# Designing a minibinder for an SCP2 domain

The binder covers a patch of helices, strands and a connecting loop, where nonpolar side chains lie among lysines. The target is an SCP2 domain-containing protein from Actinomycetes. All structures and outcomes here are a model's predictions, plausible but untested.

Target: MSTQAEQVTELIDLVESVPAKELEAVVAQREGGLDGSLTLVFELLVSEFNPEKAKGQGGVFQFEIASGEGPKLHYVQVDAGTCRTDKGRHENPDITIGIKFPDMLAMGVGKLPGAKAFLTGKLKLRGSPLMGTKLGEWFDHPEV

Starting minibinder: MKKLSKKERRRERRKRELRKYLEKYFEREGWSEEEREEVYKEVDEHWTDEEIEFALEFLKRKEQ

Folding the sequences together gives this model.
């Protein structure tokens, strides 16, 4: 019965009202579970892609999201002014981003700025340092 | 007394440089003392050379 917009609003409300240490368990009980919430988060990230800032550059951002159900794998691919996401592990990512599930949700809905996540050690980065800076530059909001 | 290697001294110099940039960034962005302490602890206890370079690159771009 819920539309995608209603599902996103519900997810935002949960991130704002549920303590981070309890968030995963609460989300796991929702229809779609952790996987459904991550699908919404990655669709939001893709919607924030700004092709004018990417200026025809491309790259592959691999996400490894730690959860009580094991790692959840998603990648974001920027190519020729477009951006898409899929589940799984890309064959040759430019950068790999490790993050815990509650922090991924908070970042995805705009409650945890990416710079704060990075500086406080919530993001574990490996691969291209230059590509890491592009993740912050090519996607709008929140700015940090 | 312990003597730091050349590599360890270079790393400590880079951490001091990083702290100067972080202090400017925290003041500009209005971070709380608790948030600042969390970052300093991460830098001192957990950051790799790679993470230090990522942060320096990010912070230097923010000053421009």
């Amino acid at each position: 019965m819920s539309t995608q917009a209603e599902q996103v609003t519900e997810l935002i409300d949960l991130v704002e009202s549920v303590p981070a240490k309890e968030l995963e368990a609460v989300v796991a009980q929702r229809e779609g579970g952790l996987d459904g919430s991550l699908t919404l988060v990655f669709e939001l990230l893709v919607s924030e892609f700004n092709p004018e800032k990417a200026k025809g550059q491309g790259g592959v951002f691999q996400f490894e999201i730690a959860s009580g159900e094991g790692p959840k794998l998603h990648y974001v691919q920027v190519d020729a002014g477009t951006c898409r996401t899929d589940k799984g592990r890309h064959e040759n990512p430019d950068i790999t981003i490790g993050i815990k599930f509650p922090d991924m949700l908070a970042m995805g809905v705009g409650k945890l700025p990416g710079a704060k996540a990075f500086l406080t050690g919530k993001l574990k980065l490996r691969g291209s340092p230059l590509m890491g800076t592009k993740l912050g530059e090519w996607f709008d909001h929140p700015e940090v | 007394m312990k003597k730091l290697s050349k590599k360890e001294r270079r790393r400590e110099r880079r951490k001091r440089e990083l702290r100067k940039y972080l202090e400017k960034y925290f003041e500009r962005e209005g971070w709380s003392e608790e948030e600042r302490e969390e970052v300093y602890k991460e830098v001192d206890e957990h950051w790799t050379d790679e993470e230090i370079e990522f942060a320096l690159e990010f912070l230097k771009r923010k000053e421009q």

Residues named below with numbers up to 64 are the binder's, and all higher ones are the target's. Each variant is built from and compared with the working design, the best so far.

## Variant 1

Q: E38 pairs with K122 and touches T120, V39 meets L119 and T120, and F54 covers I95, F118, L125, S128 and P129. Is the E38H, V39H, F54M variant predicted to bind more tightly or loosely?

A: Far more loosely, with no reliable placement. Losing a salt bridge while reshaping two nonpolar contacts may be too much.

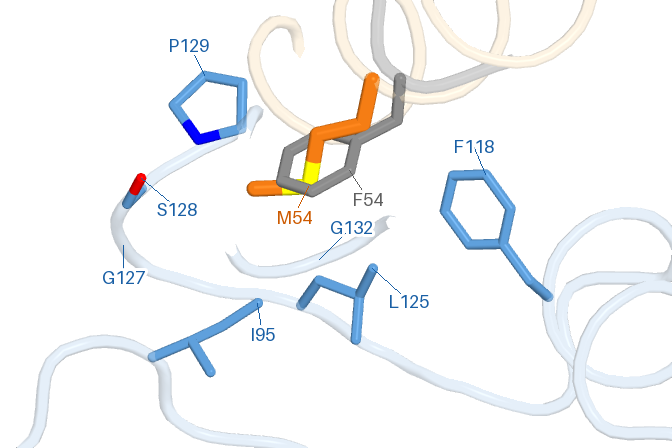
F54M near F118, L125 and P129, with the old side chain gray, the new one orange and target residues blue. Throughout, dashed lines are the polar contacts of just the one model drawn; a bond that most other predictions lack is treated as absent in the text.

## Variant 2

Q: R19, in helix 1, has no lasting target contact. Do R19K, E38K and F54I raise, lower or preserve predicted binding?

A: They lower it. I54 keeps F118, L125 and P129, but K19 and K38 hold nothing, and E42 leaves T120. Reversing the charge facing K122 is a plausible cause.

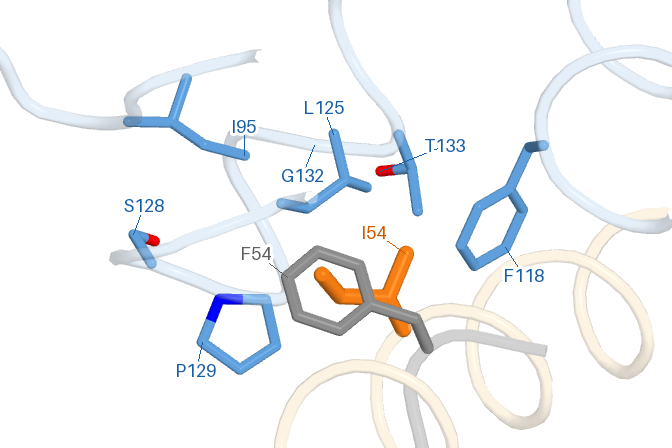
F54I near F118, L125 and P129.

## Variant 3

Q: E57, in helix 3, only grazes T133. Would F54Y with E57Y gain or lose predicted affinity?

A: Neither; it is about the same. Y54 loses I95 but hydrogen-bonds to the G127 backbone, and Y57 rests against L130 and T133. The added contacts bring no evident net benefit.

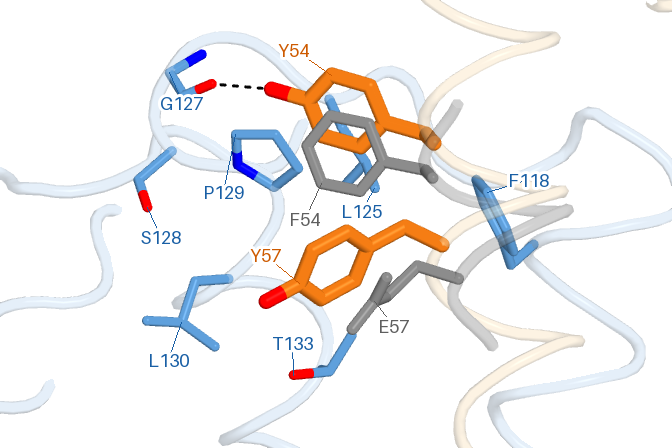
F54Y and E57Y near G127, L130 and T133.

## Variant 4

Q: Y25 touches L119, E42 meets T120 and G121, and R61 pairs with E137 near the like-charged K134. Is the modelled binding tighter or looser with Y25F, E42A and R61K?

A: Much looser, and the binder's position is uncertain. A hydroxyl, a carboxylate and a guanidinium disappear together, so no single loss can be blamed.

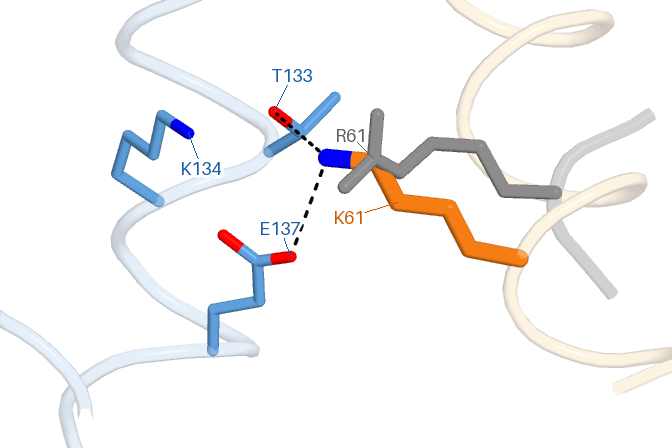
R61K near K134 and E137.

## Variant 5

Q: H46, in helix 2, makes no persistent target contact. What do V39T, H46G and F54I do to predicted binding?

A: They raise it, and this becomes the working design. T39 still touches L119 and hydrogen-bonds to its backbone, G46 brushes K124, and I54 meets F118, L125 and P129. E42 leaves T120, but E35 settles against K116, and E51 gains F118 and a hydrogen bond to the L125 backbone. Smaller side chains may allow closer seating, though no swap is tested alone.

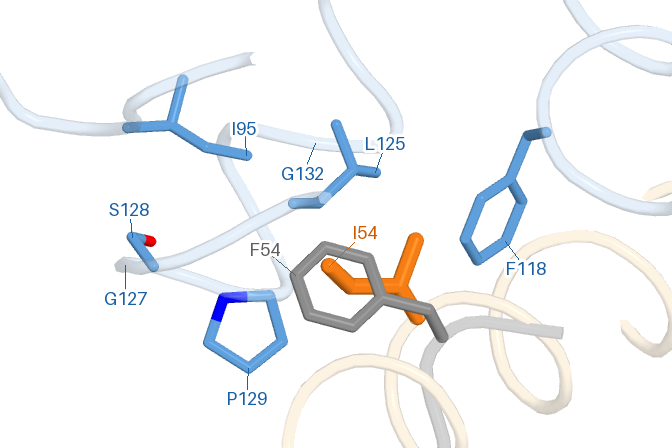
F54I near F118, L125 and P129.

## Variant 6

Q: E42 now touches G121 and pairs with K124, while E57 rests on T133. Is affinity expected to rise or fall with E42D and E57N?

A: It falls sharply, and no dependable complex emerges. Aspartate keeps the charge but may be too short for K124, and asparagine may miss T133.

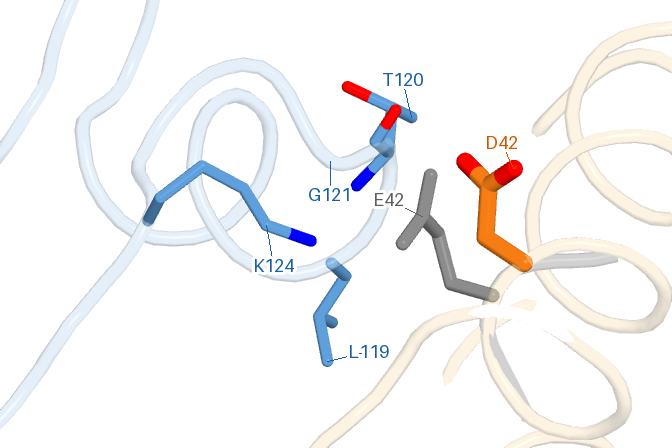
E42D near G121 and K124, overlaid on the earlier pose.

## Variant 7

Q: E35, in helix 2, pairs with K116, and E50, in helix 3, hydrogen-bonds to the G127 backbone. Do E35V and E50I make a tighter or looser predicted binder?

A: A far looser one. V35 touches K116 and I50 touches P129, but both polar bonds vanish, as do W31's contact with T120 and W47's with F118. Nonpolar contact seems a poor replacement here.

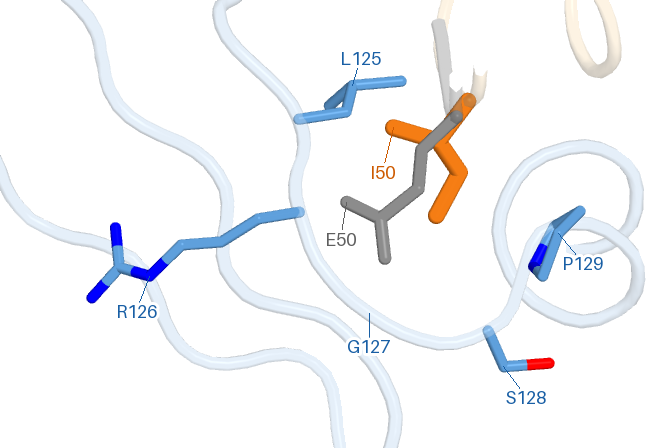
E50I near G127 and P129.

## Variant 8

Q: L22, in helix 1, lies against L119. Do L22I and E35D raise, lower or preserve modelled binding?

A: They lower it greatly. D35 keeps the K116 salt bridge, whereas I22 loses L119. This suggests that leucine's shape matters, although the shorter acid could contribute.

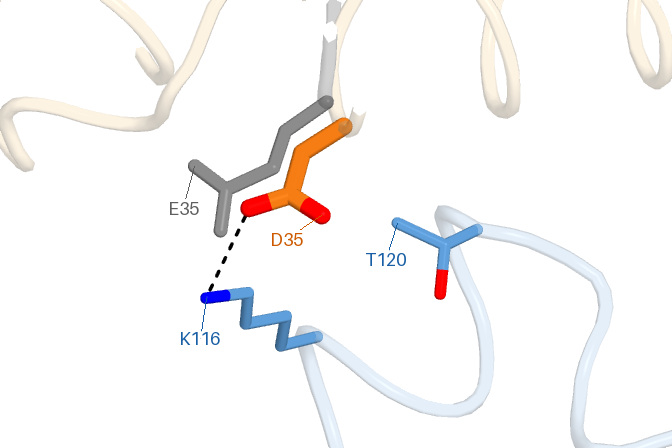
E35D near K116 and T120.

## Variant 9

Q: Two loop tryptophans face the target: W31 touches K116, L119 and T120, and W47 touches F118 and L119. Do W31Y and W47F gain or lose predicted affinity?

A: They gain it, and both swaps join the working design. Y31 keeps only K116, while F47 keeps both partners. E42 regains T120 and G46's backbone hydrogen-bonds to K124, though T39 loses its hydrogen bond. Smaller rings may let helix 2 settle more favorably.

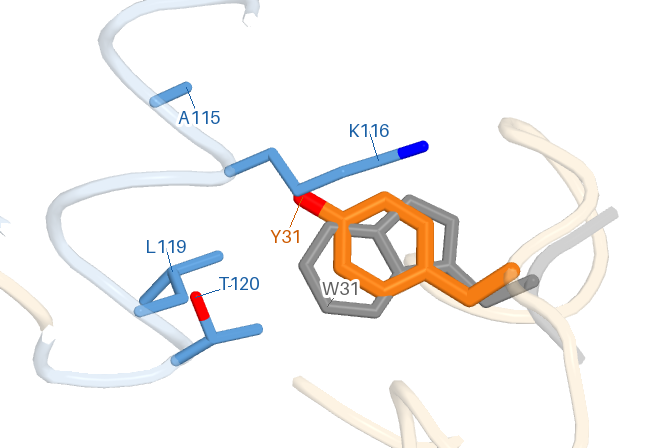
W31Y near K116, L119 and T120.

## Variant 10

Q: R16 has no stable target contact, and E38 still meets T120 and K122. Is the R16K, E38I variant expected to be tighter or looser?

A: Far looser, and it docks differently. Neither new residue holds the target. Isoleucine cannot pair with K122, which may have helped orient the binder.

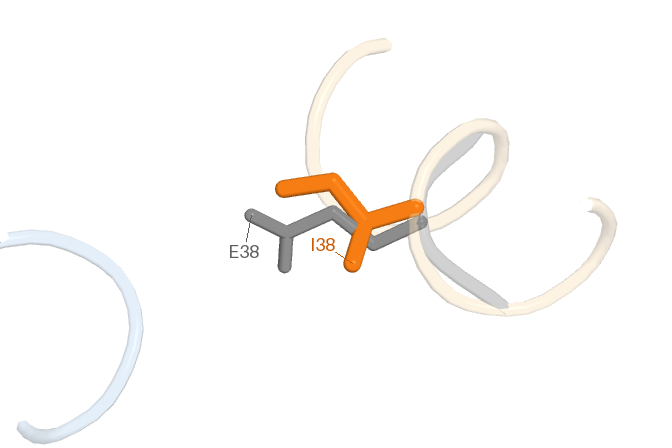
E38I, with the old binder overlaid on the new pose and no target residue close enough to draw.

## Variant 11

Q: In helix 3, I54 touches F118, L125, P129 and G132, and F58 touches A115. How do E38Q, I54E and F58N affect predicted binding?

A: They weaken it severely, leaving no trustworthy pose. Polar groups probably suit these nonpolar surfaces poorly, and glutamine lacks the charge to pair with K122.

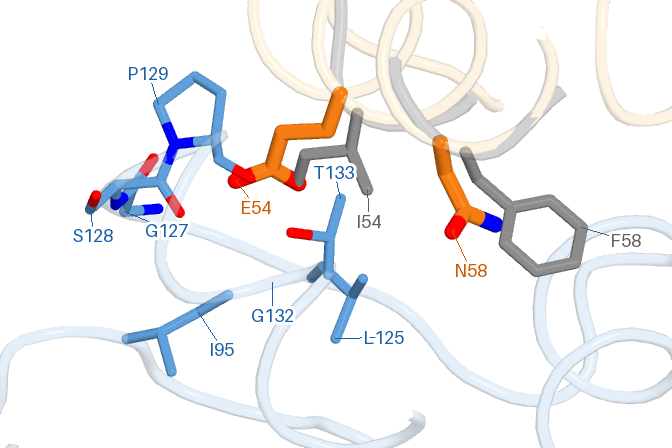
I54E and F58N near L125, P129 and G132, overlaid on the earlier pose.

## Variant 12

Q: Y25 rests on L119 and E57 on T133. Is computed affinity gained or lost with Y25I and E57F?

A: Much is lost, and the docking is uncertain. A ring at 57 was tolerated in variant 3, so suspicion leans toward Y25I, though that was a different ring in an earlier design.

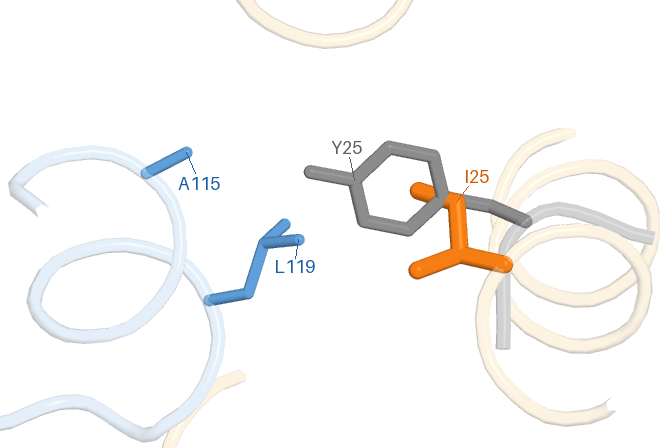
Y25I near A115 and L119, overlaid on the earlier pose.

## Variant 13

Q: F47 covers F118 and L119. E51 touches F118 and L125, pairs with K124 and hydrogen-bonds to the L125 backbone. Is predicted binding tighter or looser with F47S and E51L?

A: Much looser, with no credible placement. Serine likely leaves nonpolar surface uncovered, and leucine can form neither of E51's polar bonds.

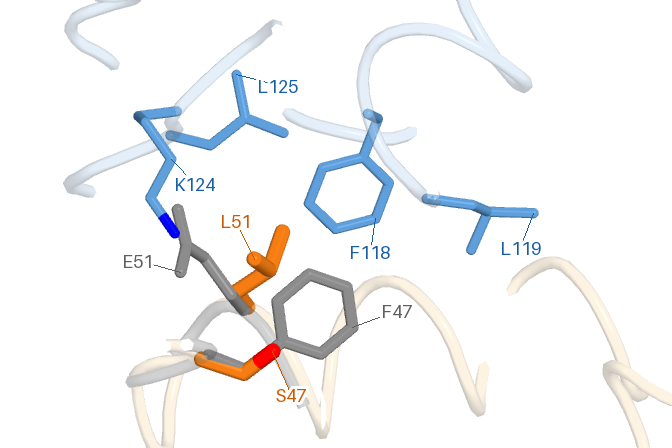
F47S and E51L near F118, L119, K124 and L125, overlaid on the earlier pose.

## Variant 14

Q: L22 and Y25 both meet L119. Do L22E and Y25A raise, lower or preserve expected binding?

A: They lower it steeply, and the model cannot place the binder reliably. A charge and a methyl group probably make poor cover for L119.

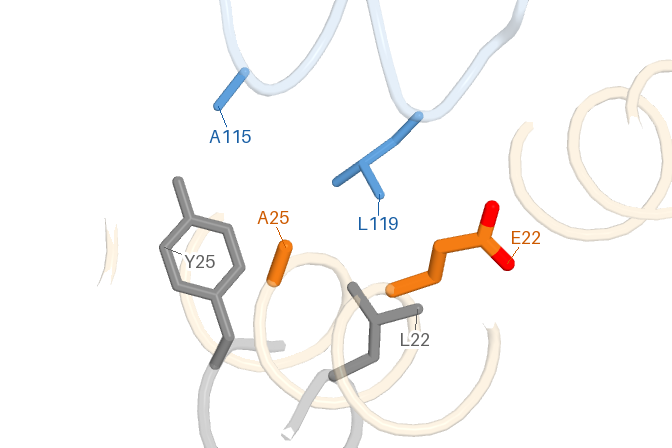
L22E and Y25A near A115 and L119.

## Variant 15

Q: Y25 touches L119, E35 pairs with K116, and E42 pairs with K124 beside T120 and G121. Do Y25G, E35D and E42D gain or lose predicted affinity?

A: They lose a great deal, and the pose is unresolved. Glycine removes the ring and may destabilize helix 1, while both acids lose reach.

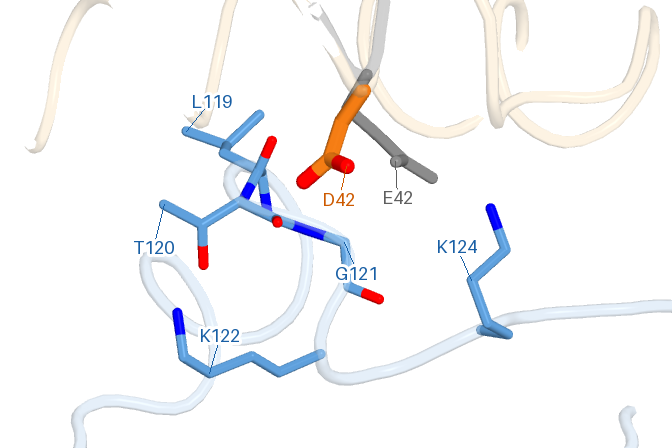
E42D near T120, G121 and K124, overlaid on the earlier pose.

## Variant 16

Q: E51 bonds with K124 and L125, and R61 pairs with E137. Is the E51Q, R61E variant predicted to be tighter or looser?

A: Far looser. Q51 touches F118 and P129 without either polar bond, and E61 holds nothing. E50 gains P129 and I54 gains L130, but G46 loses K124, I54 loses L125 and A55 loses F118. Breaking both salt bridges probably shifts helix 3.

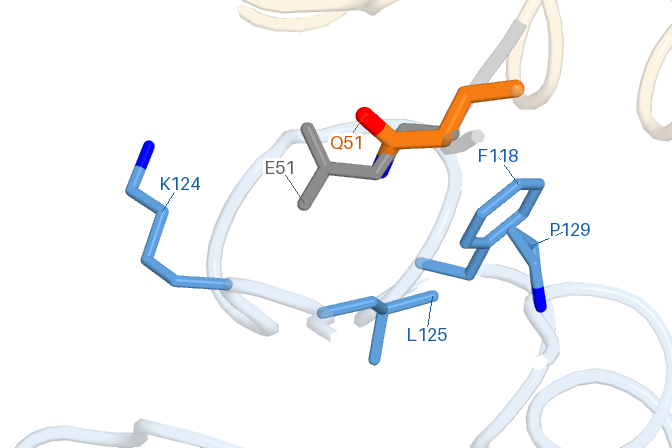
E51Q near F118, K124, L125 and P129.

## What this target wants

The best design is variant 9, carrying W31Y, V39T, H46G, W47F and F54I. It is predicted to bind far better than the start, with a confidently modelled interface.

Final sequence: MKKLSKKERRRERRKRELRKYLEKYFEREGYSEEEREETYKEVDEGFTDEEIEIALEFLKRKEQ

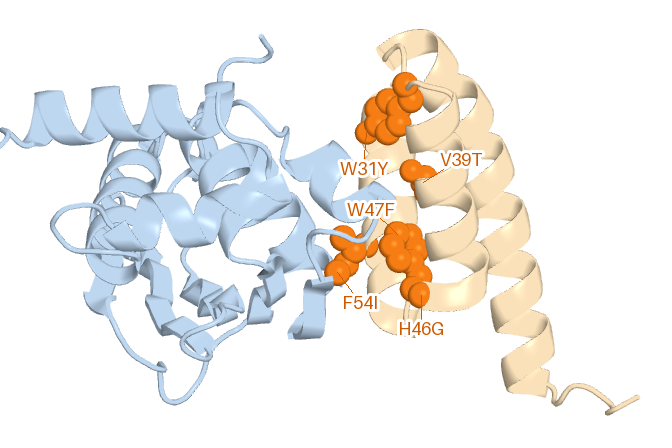
The final complex, target pale blue and binder pale orange, with changed side chains as orange spheres.

The predictions favor a closely fitted, largely nonpolar center: L22, Y25, T39 and F47 around L119, then F47, I54 and A55 against F118, and F58 on A115. They favor moderate size over bulk at 31, 47 and 54, and glycine at 46, although these swaps came in groups.

Around that center, they favor glutamates facing the target's lysines: E35 for K116, E38 for K122, and E42 and E51 for K124, with E51 also bonding to the L125 backbone. R61 supplies the positive partner for E137. They argue against neutralizing, reversing or shortening these charged side chains, replacing L22 or Y25, and putting polar residues in place of F47, I54 or F58.